The target is a DUF3800 domain-containing protein from Streptomycetaceae.

Target sequence: MDEVTPLLPEAILPFRLLKVPHVAKFGTVATRIFYLDDSGTVDTGFIVYGWLEIDIVYWSRALRCWLDFRKKLYRDTGIPADFEIHSTKFINGRDRPSTDARWNRSKENRRVVAQQALAQLAYMPSARAGAVYRCTDKKGAAYGEERAAVYTATLHHLDRQLAGSGDHGIIVMDGDGSDLSYQREHRKLKLATRHIVEDPWFAASDTNQPVQVADLLAYTAYQATLKHAGKKFMWDWWGRHLPAADVPLHL

Starting minibinder: SSEEDEEEDRLKSELKALLSALEAAAKAKDVKGVAEAARKIKALLDGHDVDPERKRYVLGSVKYVIRKVLSAIGSNAELEEVLRELG

Here is the predicted structure of the unmutated complex.
């Protein structure tokens, strides 16, 4: 165990711990936005969905916290606040995020930033992270069918949680909407009882930062569950930086 | 209110001391120290009307520390029991 590496997150003590009386009466029923993305490949047989969820009442405050983090990140690293962070490219050194070329050549610099991004969720009001996964030996079209089945199971899981709290949810995903399989899976939910409202809404990740956060969450969950030997450095990032989140759920 | 602010300050002061003790015990691989600090943290939080999200974050952080100790030393019955107690 590395004696100089902190075991505990810095985010424990800055926040108020005691309940805030009277505010809870106004927020007993919520609508939540789930920014959802996938990870995994047919080559590894993993199918992963990860998400960032935010209560719409807190949405602008949560987004402001994230944007303030991106501004500080620019000051510290030279990564422009509007640079699209795609987690696989970023963590593996396949992009040029910083205006400082020396910064860009260090994979350790990138790993520090990715961990800071995960840790930032604790500062975002109402923000929660979650993930699910399945392992399959299916290939080709059968893998695609398995991905759709896992997406349906993810929707069922989220719908049950929402029903349990009386909340409603909207799914926002990365993409252009051309893959109609997601809409078909939403329509399998019973209209009379579903708490997930509408088909998924699609946003381009280069202009939607919460979708970029979902990408990081999905990739982090993927490496936490796959445990690729070349990614040992991130196997425990989910547990370390997202202690309020459940471990990725095996579906 | 100032009474709630004073309770918050006392809670944070006690929690800070216990988290420091937990981390020091964990780095020393002191199983008894880890178990004692973890149980005291849970008792402290249970003794106050803590926001459920904050409680989950703190207890989740304590569970992560315990898992790191278990990874380093292998299995340990007391620490596994503490994990169950934490939820």
């Amino acid at each position: 165990m590395d004696e100089v590496t902190p075991l505990l997150p810095e985010a424990i003590l800055p926040f108020r711990l005691l309940k805030v009386p009277h505010v809870a009466k106004f927020g007993t029923v919520a609508t939540r936005i789930f920014y959802l993305d996938d990870s995994g490949t047919v080559d590894t047989g993993f199918i992963v969905y990860g998400w960032l969820e935010i209560d719409i009442v807190y949405w602008s405050r949560a987004l402001r916290c994230w944007l303030d983090f991106r501004k500080k990140l620019y000051r510290d690293t030279g990564i422009p606040a509007d640079f699209e962070i795609h987690s696989t490219k970023f963590i593996n050194g396949r992009d040029r995020p910083s205006t400082d070329a020396r910064w860009n050549r260090s994979k350790e610099n990138r790993r520090v930033v990715a961990q800071q991004a995960l840790a930032q969720l604790a500062y975002m009001p109402s923000a929660r992270a979650g993930a699910v996964y399945r392992c399959t030996d299916k290939k080709g079209a059968a893998y695609g069918e398995e991905r759709a089945a896992v997406y349906t199971a993810t929707l069922h899981h989220l719908d049950r949680q929402l029903a349990g709290s009386g909340d409603h949810g909207i799914i926002v995903m990365d993409g252009d909407g051309s893959d109609l399989s997601y809409q078909r899976e939403h329509r399998k939910l019973k209209l009379a009882t579903r708490h997930i409202v509408e088909d998924p809404w699609f946003a381009a990740s280069d202009t939607n930062q919460p979708v970029q956060v979902a990408d990081l969450l999905a990739y982090t969950a993927y490496q936490a569950t796959l445990k690729h030997a070349g990614k040992k450095f991130m196997w425990d990032w989910w547990g370390r930086h997202l202690p309020a989140a459940d471990v990725p759920l095996h579906l | 209110s100032s009474e709630e602010d004073e309770e918050e300050d006392r809670l944070k002061s006690e929690l800070k001391a216990l988290l420091s003790a937990l981390e020091a015990a964990a780095k020393a691989k002191d199983v008894k120290g880890v178990a004692e600090a973890a149980r005291k943290i849970k008792a402290l939080l249970d003794g106050h009307d803590v926001d459920p999200e904050r409680k989950r974050y703190v207890l989740g952080s304590v569970k992560y520390v315990i898992r790191k100790v278990l990874s380093a030393i292998g299995s340990n019955a007391e620490l596994e029991e503490v994990l169950r107690e934490l939820g």

All structures and binding effects here come from computation rather than measurement.

The first trial puts phenylalanine in place of the binder's Glu23 and methionine in place of its Arg54, and predicted affinity decreases. Glu23, on helix 1, hydrogen-bonds to the backbone of target Leu7. The new ring touches target Val4, Leu7 and Pro9 but cannot make that bond, and binder Lys27 loses its own bond to the backbone of target Glu3. On helix 3, Met54 keeps arginine's contacts with target Phe15 and Leu17. The lost bonds are a plausible cause, though either substitution could contribute.

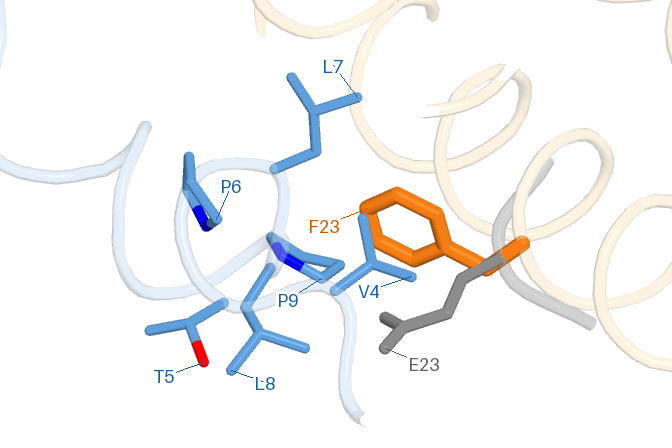
Phenylalanine (orange) in place of binder Glu23 (gray), with target residues Val4 to Pro9 in blue. Throughout, dashed lines are the polar contacts of just the one model drawn; the text goes by what most predictions agree on, which may be fewer bonds.

With asparagine in place of Asp5 on the binder's helix 1, predicted affinity is essentially unchanged. The neutral amide gives up a salt bridge to target Arg16, which suggests that this bridge matters little. The starting design remains the template.

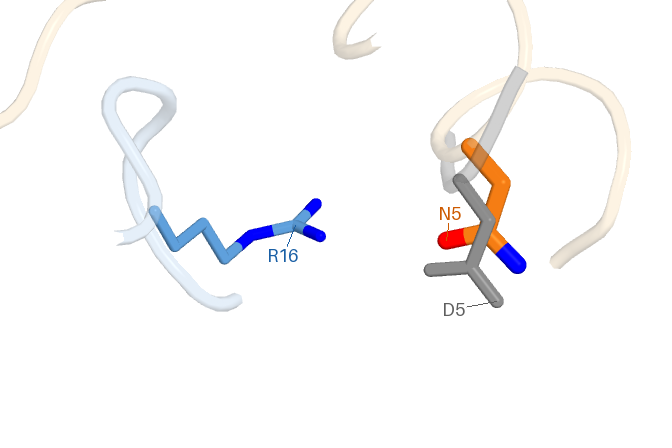
Asparagine in place of binder Asp5, beside target Arg16.

Tyrosine in place of Glu8, with leucine in place of Tyr57, leaves the binder behind in the prediction. On helix 1, Tyr8 hydrogen-bonds to the target backbone at Pro14 and Phe15, whereas glutamate holds it at Leu17 and Leu18. On helix 3, the smaller Leu57 still meets target Ile12, Ala122, Pro243 and Ala244 but misses Pro9 and Ala11. The shifted bonds or the poorer coverage of this nonpolar patch could be responsible.

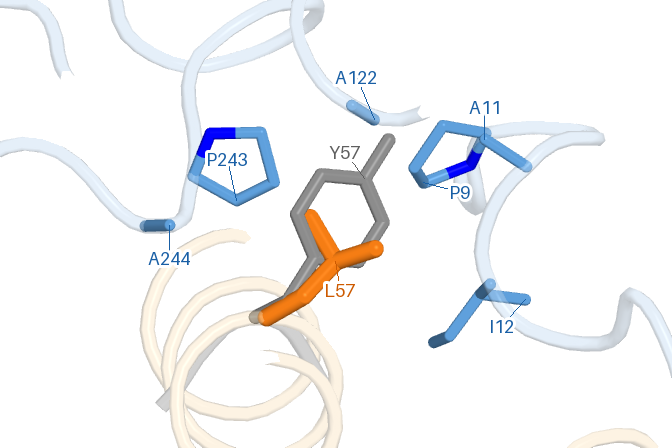
Leucine in place of binder Tyr57, among target Pro9, Ala11, Ile12, Ala122, Pro243 and Ala244.

Next the binder takes aspartate in place of Glu4 and lysine in place of Glu23, and predicted affinity decreases. The shorter Asp4, early in helix 1, drops a salt bridge to target Arg16. Lys23 cannot accept a hydrogen bond as glutamate can, and the links to the target backbone at Leu7 and Glu3 disappear again.

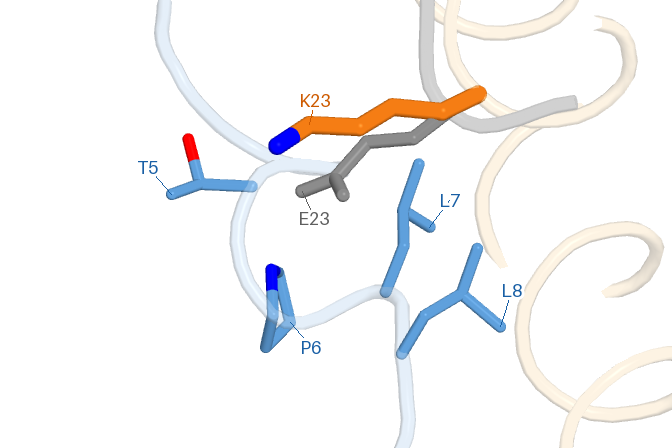
Lysine in place of binder Glu23, with target Thr5 to Leu8.

A binder with glutamine in place of Lys12 and lysine in place of Arg67 comes out ahead in the prediction. Gln12, on helix 1, preserves the hydrogen bonds to the backbone of target Leu13 and Phe15, while Lys67, on helix 3, only grazes target Val247. Neither explains the gain directly. It may reflect a snugger fit nearby, since binder Leu15 and Val50 now reach target Leu17 and binder Leu19 reaches target Leu13. Both substitutions enter the template.

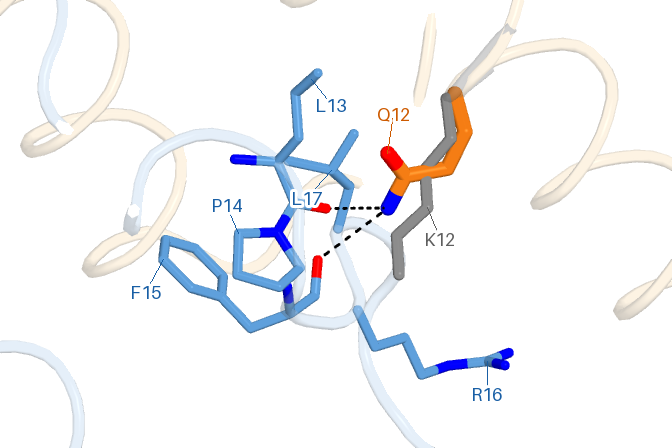
Glutamine in place of binder Lys12, with target Leu13 to Leu17.

Putting alanine in place of binder Arg54 and serine in place of Lys68 decreases predicted affinity sharply. In the template, these helix 3 residues respectively rest against target Phe15 and form a salt bridge with target Asp236. Such short replacements would probably reach neither partner, but the complex cannot be modelled reliably, so their contacts are unknown.

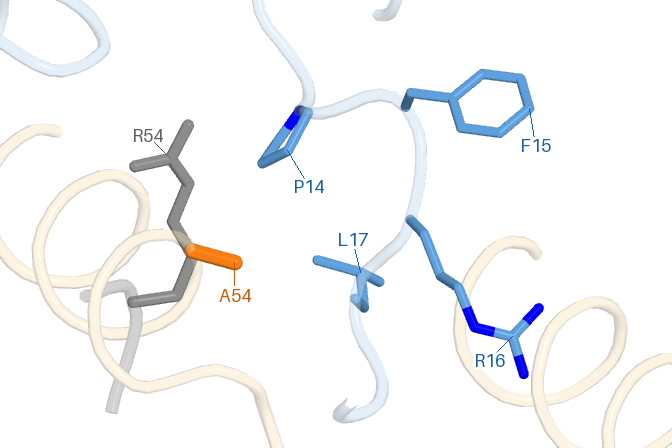
Alanine in place of binder Arg54, with target Pro14 to Leu17.

Methionine in place of binder Gln12, together with tyrosine in place of Glu53, increases predicted affinity. Met12 gives up the backbone hydrogen bonds and lies against target Leu13 and Leu17, a natural setting for a flexible nonpolar chain. Tyr53, on helix 3, trades a salt bridge with target Arg128 for close contact with both Arg128 and Ala244. Burying surface seems to outweigh the polar bonds lost, though the credit cannot be divided. Both substitutions are carried into the template.

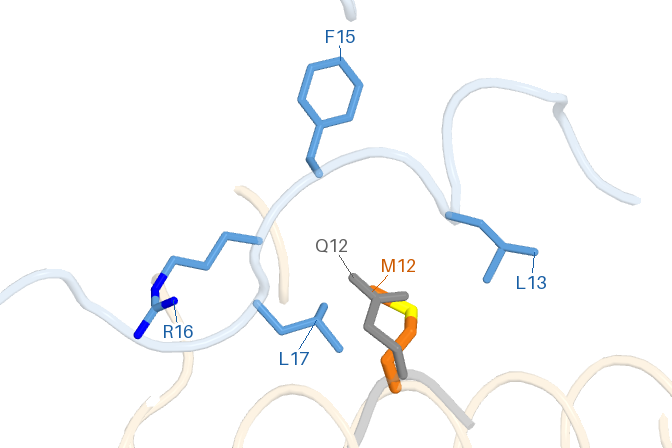
Methionine in place of binder Gln12, with target Leu13, Phe15, Arg16 and Leu17.

The binder with tyrosine in place of Asp51 and phenylalanine in place of Arg56 comes out far behind in the prediction. Asp51 lies in a loop that pairs backbone to backbone with target Leu17, and Arg56, on helix 3, hydrogen-bonds to the backbone of target Ala244. Phenylalanine's side chain cannot supply that bond, and tyrosine might distort the loop. Without a trustworthy model of this variant's complex, the cause stays uncertain.

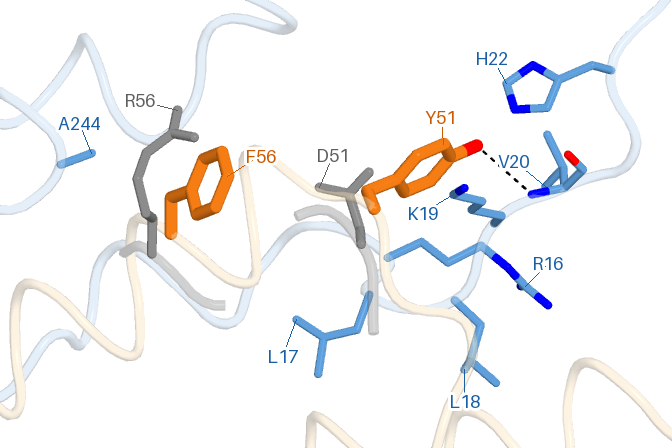
Tyrosine in place of binder Asp51 and phenylalanine in place of Arg56, with target Arg16 to Val20, His22 and Ala244.

With leucine in place of binder Glu23 and histidine in place of Tyr64, predicted affinity decreases greatly. Leu23 touches target Pro6 and Leu8, but the backbone bonds at target Leu7 and Glu3 are gone. His64, on helix 3, stays against target Asp236, Gly239 and Arg240 with a smaller, more polar ring and no hydrogen bond to Asp236. Either site could carry the cost.

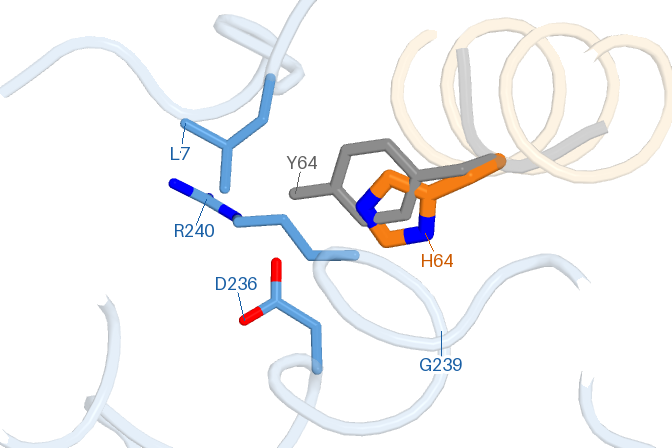
Histidine in place of binder Tyr64, with target Leu7, Asp236, Gly239 and Arg240.

Proline in place of binder Leu11 comes out behind in the prediction. Leucine spans target Leu17 and Leu18, whereas proline reaches only Leu18. Lacking a backbone NH, proline probably also disturbs helix 1, which would fit binder Glu7 losing touch with target Leu18.

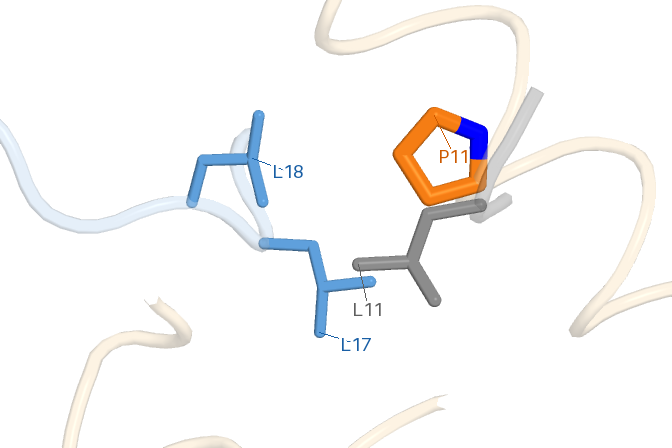
Proline in place of binder Leu11, beside target Leu17 and Leu18.

When the binder carries alanine in place of Glu8 and tyrosine in place of Lys16, predicted affinity decreases steeply. Ala8 touches target Leu18 but cannot hydrogen-bond to the backbone there or at Leu17. Tyr16, also on helix 1, keeps contact with target Leu13 and adds a bond to its backbone. The contacts point toward the truncation at position 8, although this trial does not isolate it.

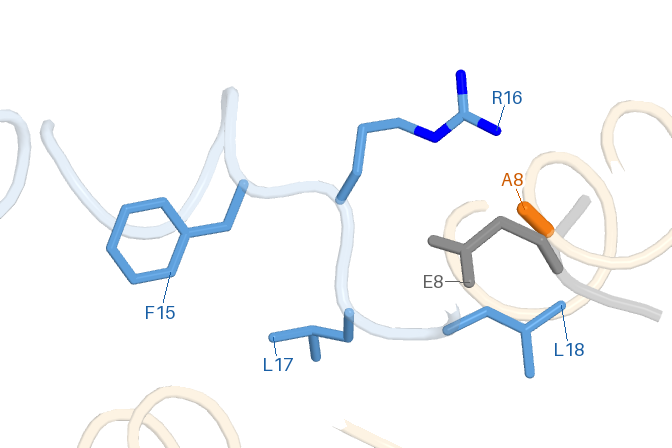
Alanine in place of binder Glu8, with target Phe15 to Leu18.

Phenylalanine in place of binder Tyr64 increases predicted affinity and joins the template. Removing the hydroxyl removes the hydrogen bond to target Asp236, but the ring still sits against Asp236, Gly239 and Arg240. Binder Lys68 gains contact with target Leu7, while also approaching the like-charged target Arg240. Perhaps the hydroxyl's bond does not repay the cost of shedding its water. Losing that bond is therefore unlikely to explain the histidine trial.

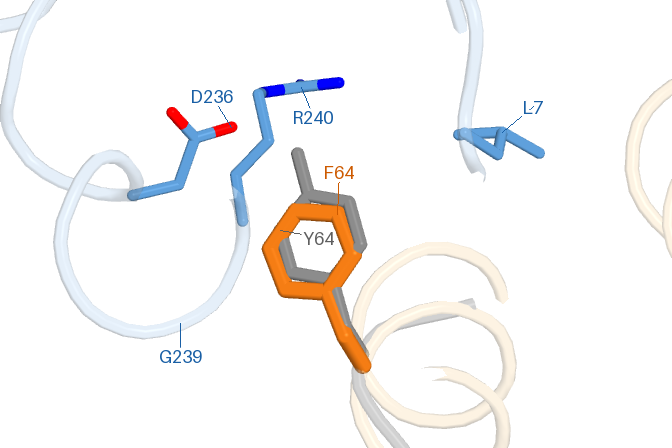
Phenylalanine in place of binder Tyr64, with target Leu7, Asp236, Gly239 and Arg240.

The trial with tryptophan in place of binder Glu23 comes out behind in the prediction. The indole meets target Thr5 and Leu8, but the backbone bonds at target Leu7 and Glu3 vanish, and binder Leu19 parts from target Leu8. This substitution stands alone, making it the clearest sign that position 23 benefits more from a hydrogen-bond acceptor than from bulk.

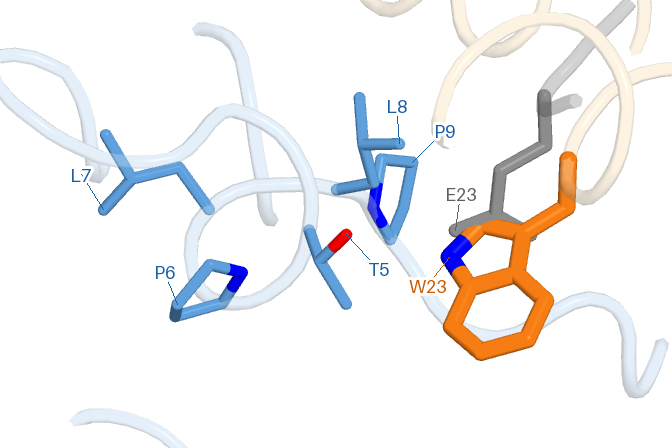
Tryptophan in place of binder Glu23, with target Thr5 to Pro9.

Lysine in place of both Met12 and Leu19 decreases the binder's predicted affinity. Lys12 bonds to the backbone of target Phe15 but leaves target Leu13. Lys19, further along helix 1, retains target Leu8 while losing Ile12 and Leu13. Charged side chains appear to cover this hydrophobic stretch less well.

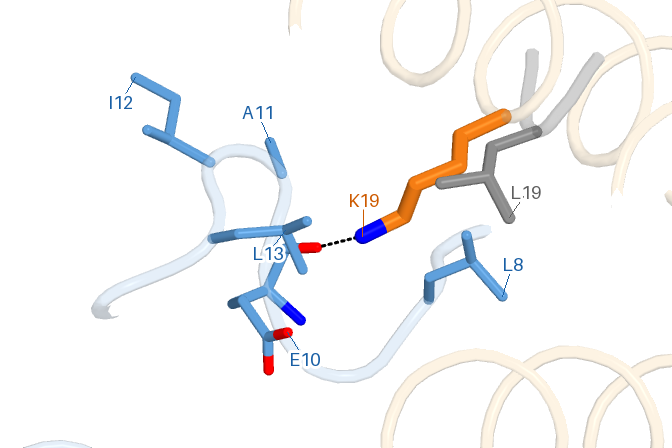
Lysine in place of binder Leu19, with target Leu8 and Glu10 to Leu13.

Given glutamate in place of Tyr53 and tyrosine in place of Phe64, the binder falls far behind in the prediction. These are the starting residues, and they restore the salt bridge to target Arg128 and the hydrogen bond to target Asp236. The result supports the inference that ring contacts serve these sites better than polar pairing does.

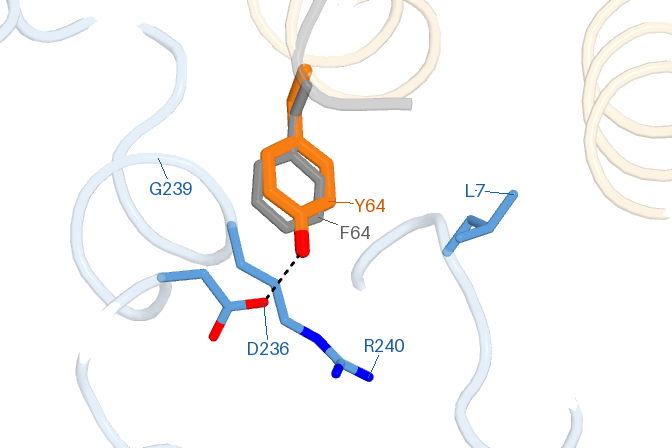
Tyrosine in place of binder Phe64, with target Leu7, Asp236, Gly239 and Arg240.

Methionine in place of binder Glu8 finishes about level in the prediction, and the template stays. The backbone hydrogen bonds go, but Met8 lies along target Arg16, Leu17 and Leu18, and binder Arg54 gains contact with target Leu17. A long, flexible side chain can apparently make up for those bonds through nonpolar contact.

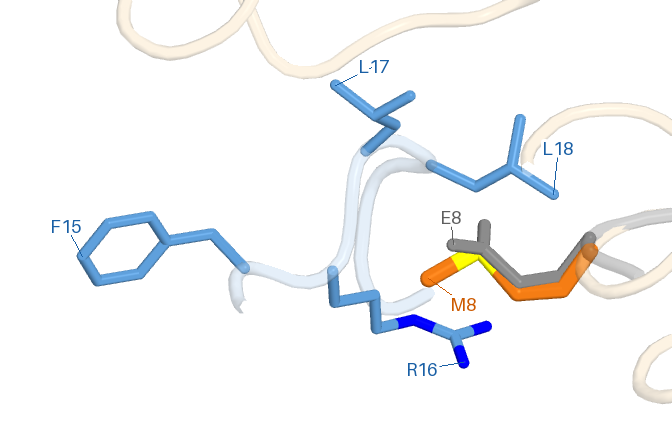
Methionine in place of binder Glu8, with target Phe15 to Leu18.

The best design overall is the template carrying methionine in place of Lys12, tyrosine in place of Glu53, phenylalanine in place of Tyr64 and lysine in place of Arg67. It comes out far ahead of the starting binder in the prediction, and its interface is modelled with confidence.

Final sequence: SSEEDEEEDRLMSELKALLSALEAAAKAKDVKGVAEAARKIKALLDGHDVDPYRKRYVLGSVKFVIKKVLSAIGSNAELEEVLRELG

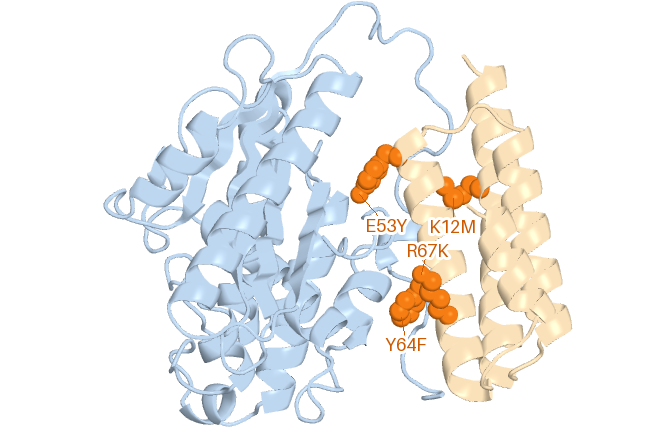
The final complex, with the target pale blue, the binder pale orange and side chains that differ from the start as orange spheres.

For this target, the predictions favor broad nonpolar coverage bordered by hydrogen bonds to its backbone. On binder helix 1, Leu11, Met12, Leu15 and Leu19 cover target Leu8, Ile12, Leu13, Leu17 and Leu18. On helix 3, the favored side chains are aromatic: Tyr53 against target Arg128 and Ala244, Tyr57 across the patch around target Ile12 and Pro243, and Phe64, without a hydroxyl, against target Gly239 and Arg240.

Among the binder's polar residues, the predictions favor keeping Glu23, since every variant replacing it loses both its backbone bond and that of Lys27. Position 8 accepts glutamate or methionine, and Asp5 can lose its charge. Binder Asp51, Arg54, Arg56 and Lys68 are worth retaining, though that evidence comes only from paired substitutions. The predictions argue against proline at position 11, lysines at positions 12 and 19 facing the target's hydrophobic stretch, and trading Glu23 for bulk, and more tentatively against shrinking the side chains at binder positions 8 and 57.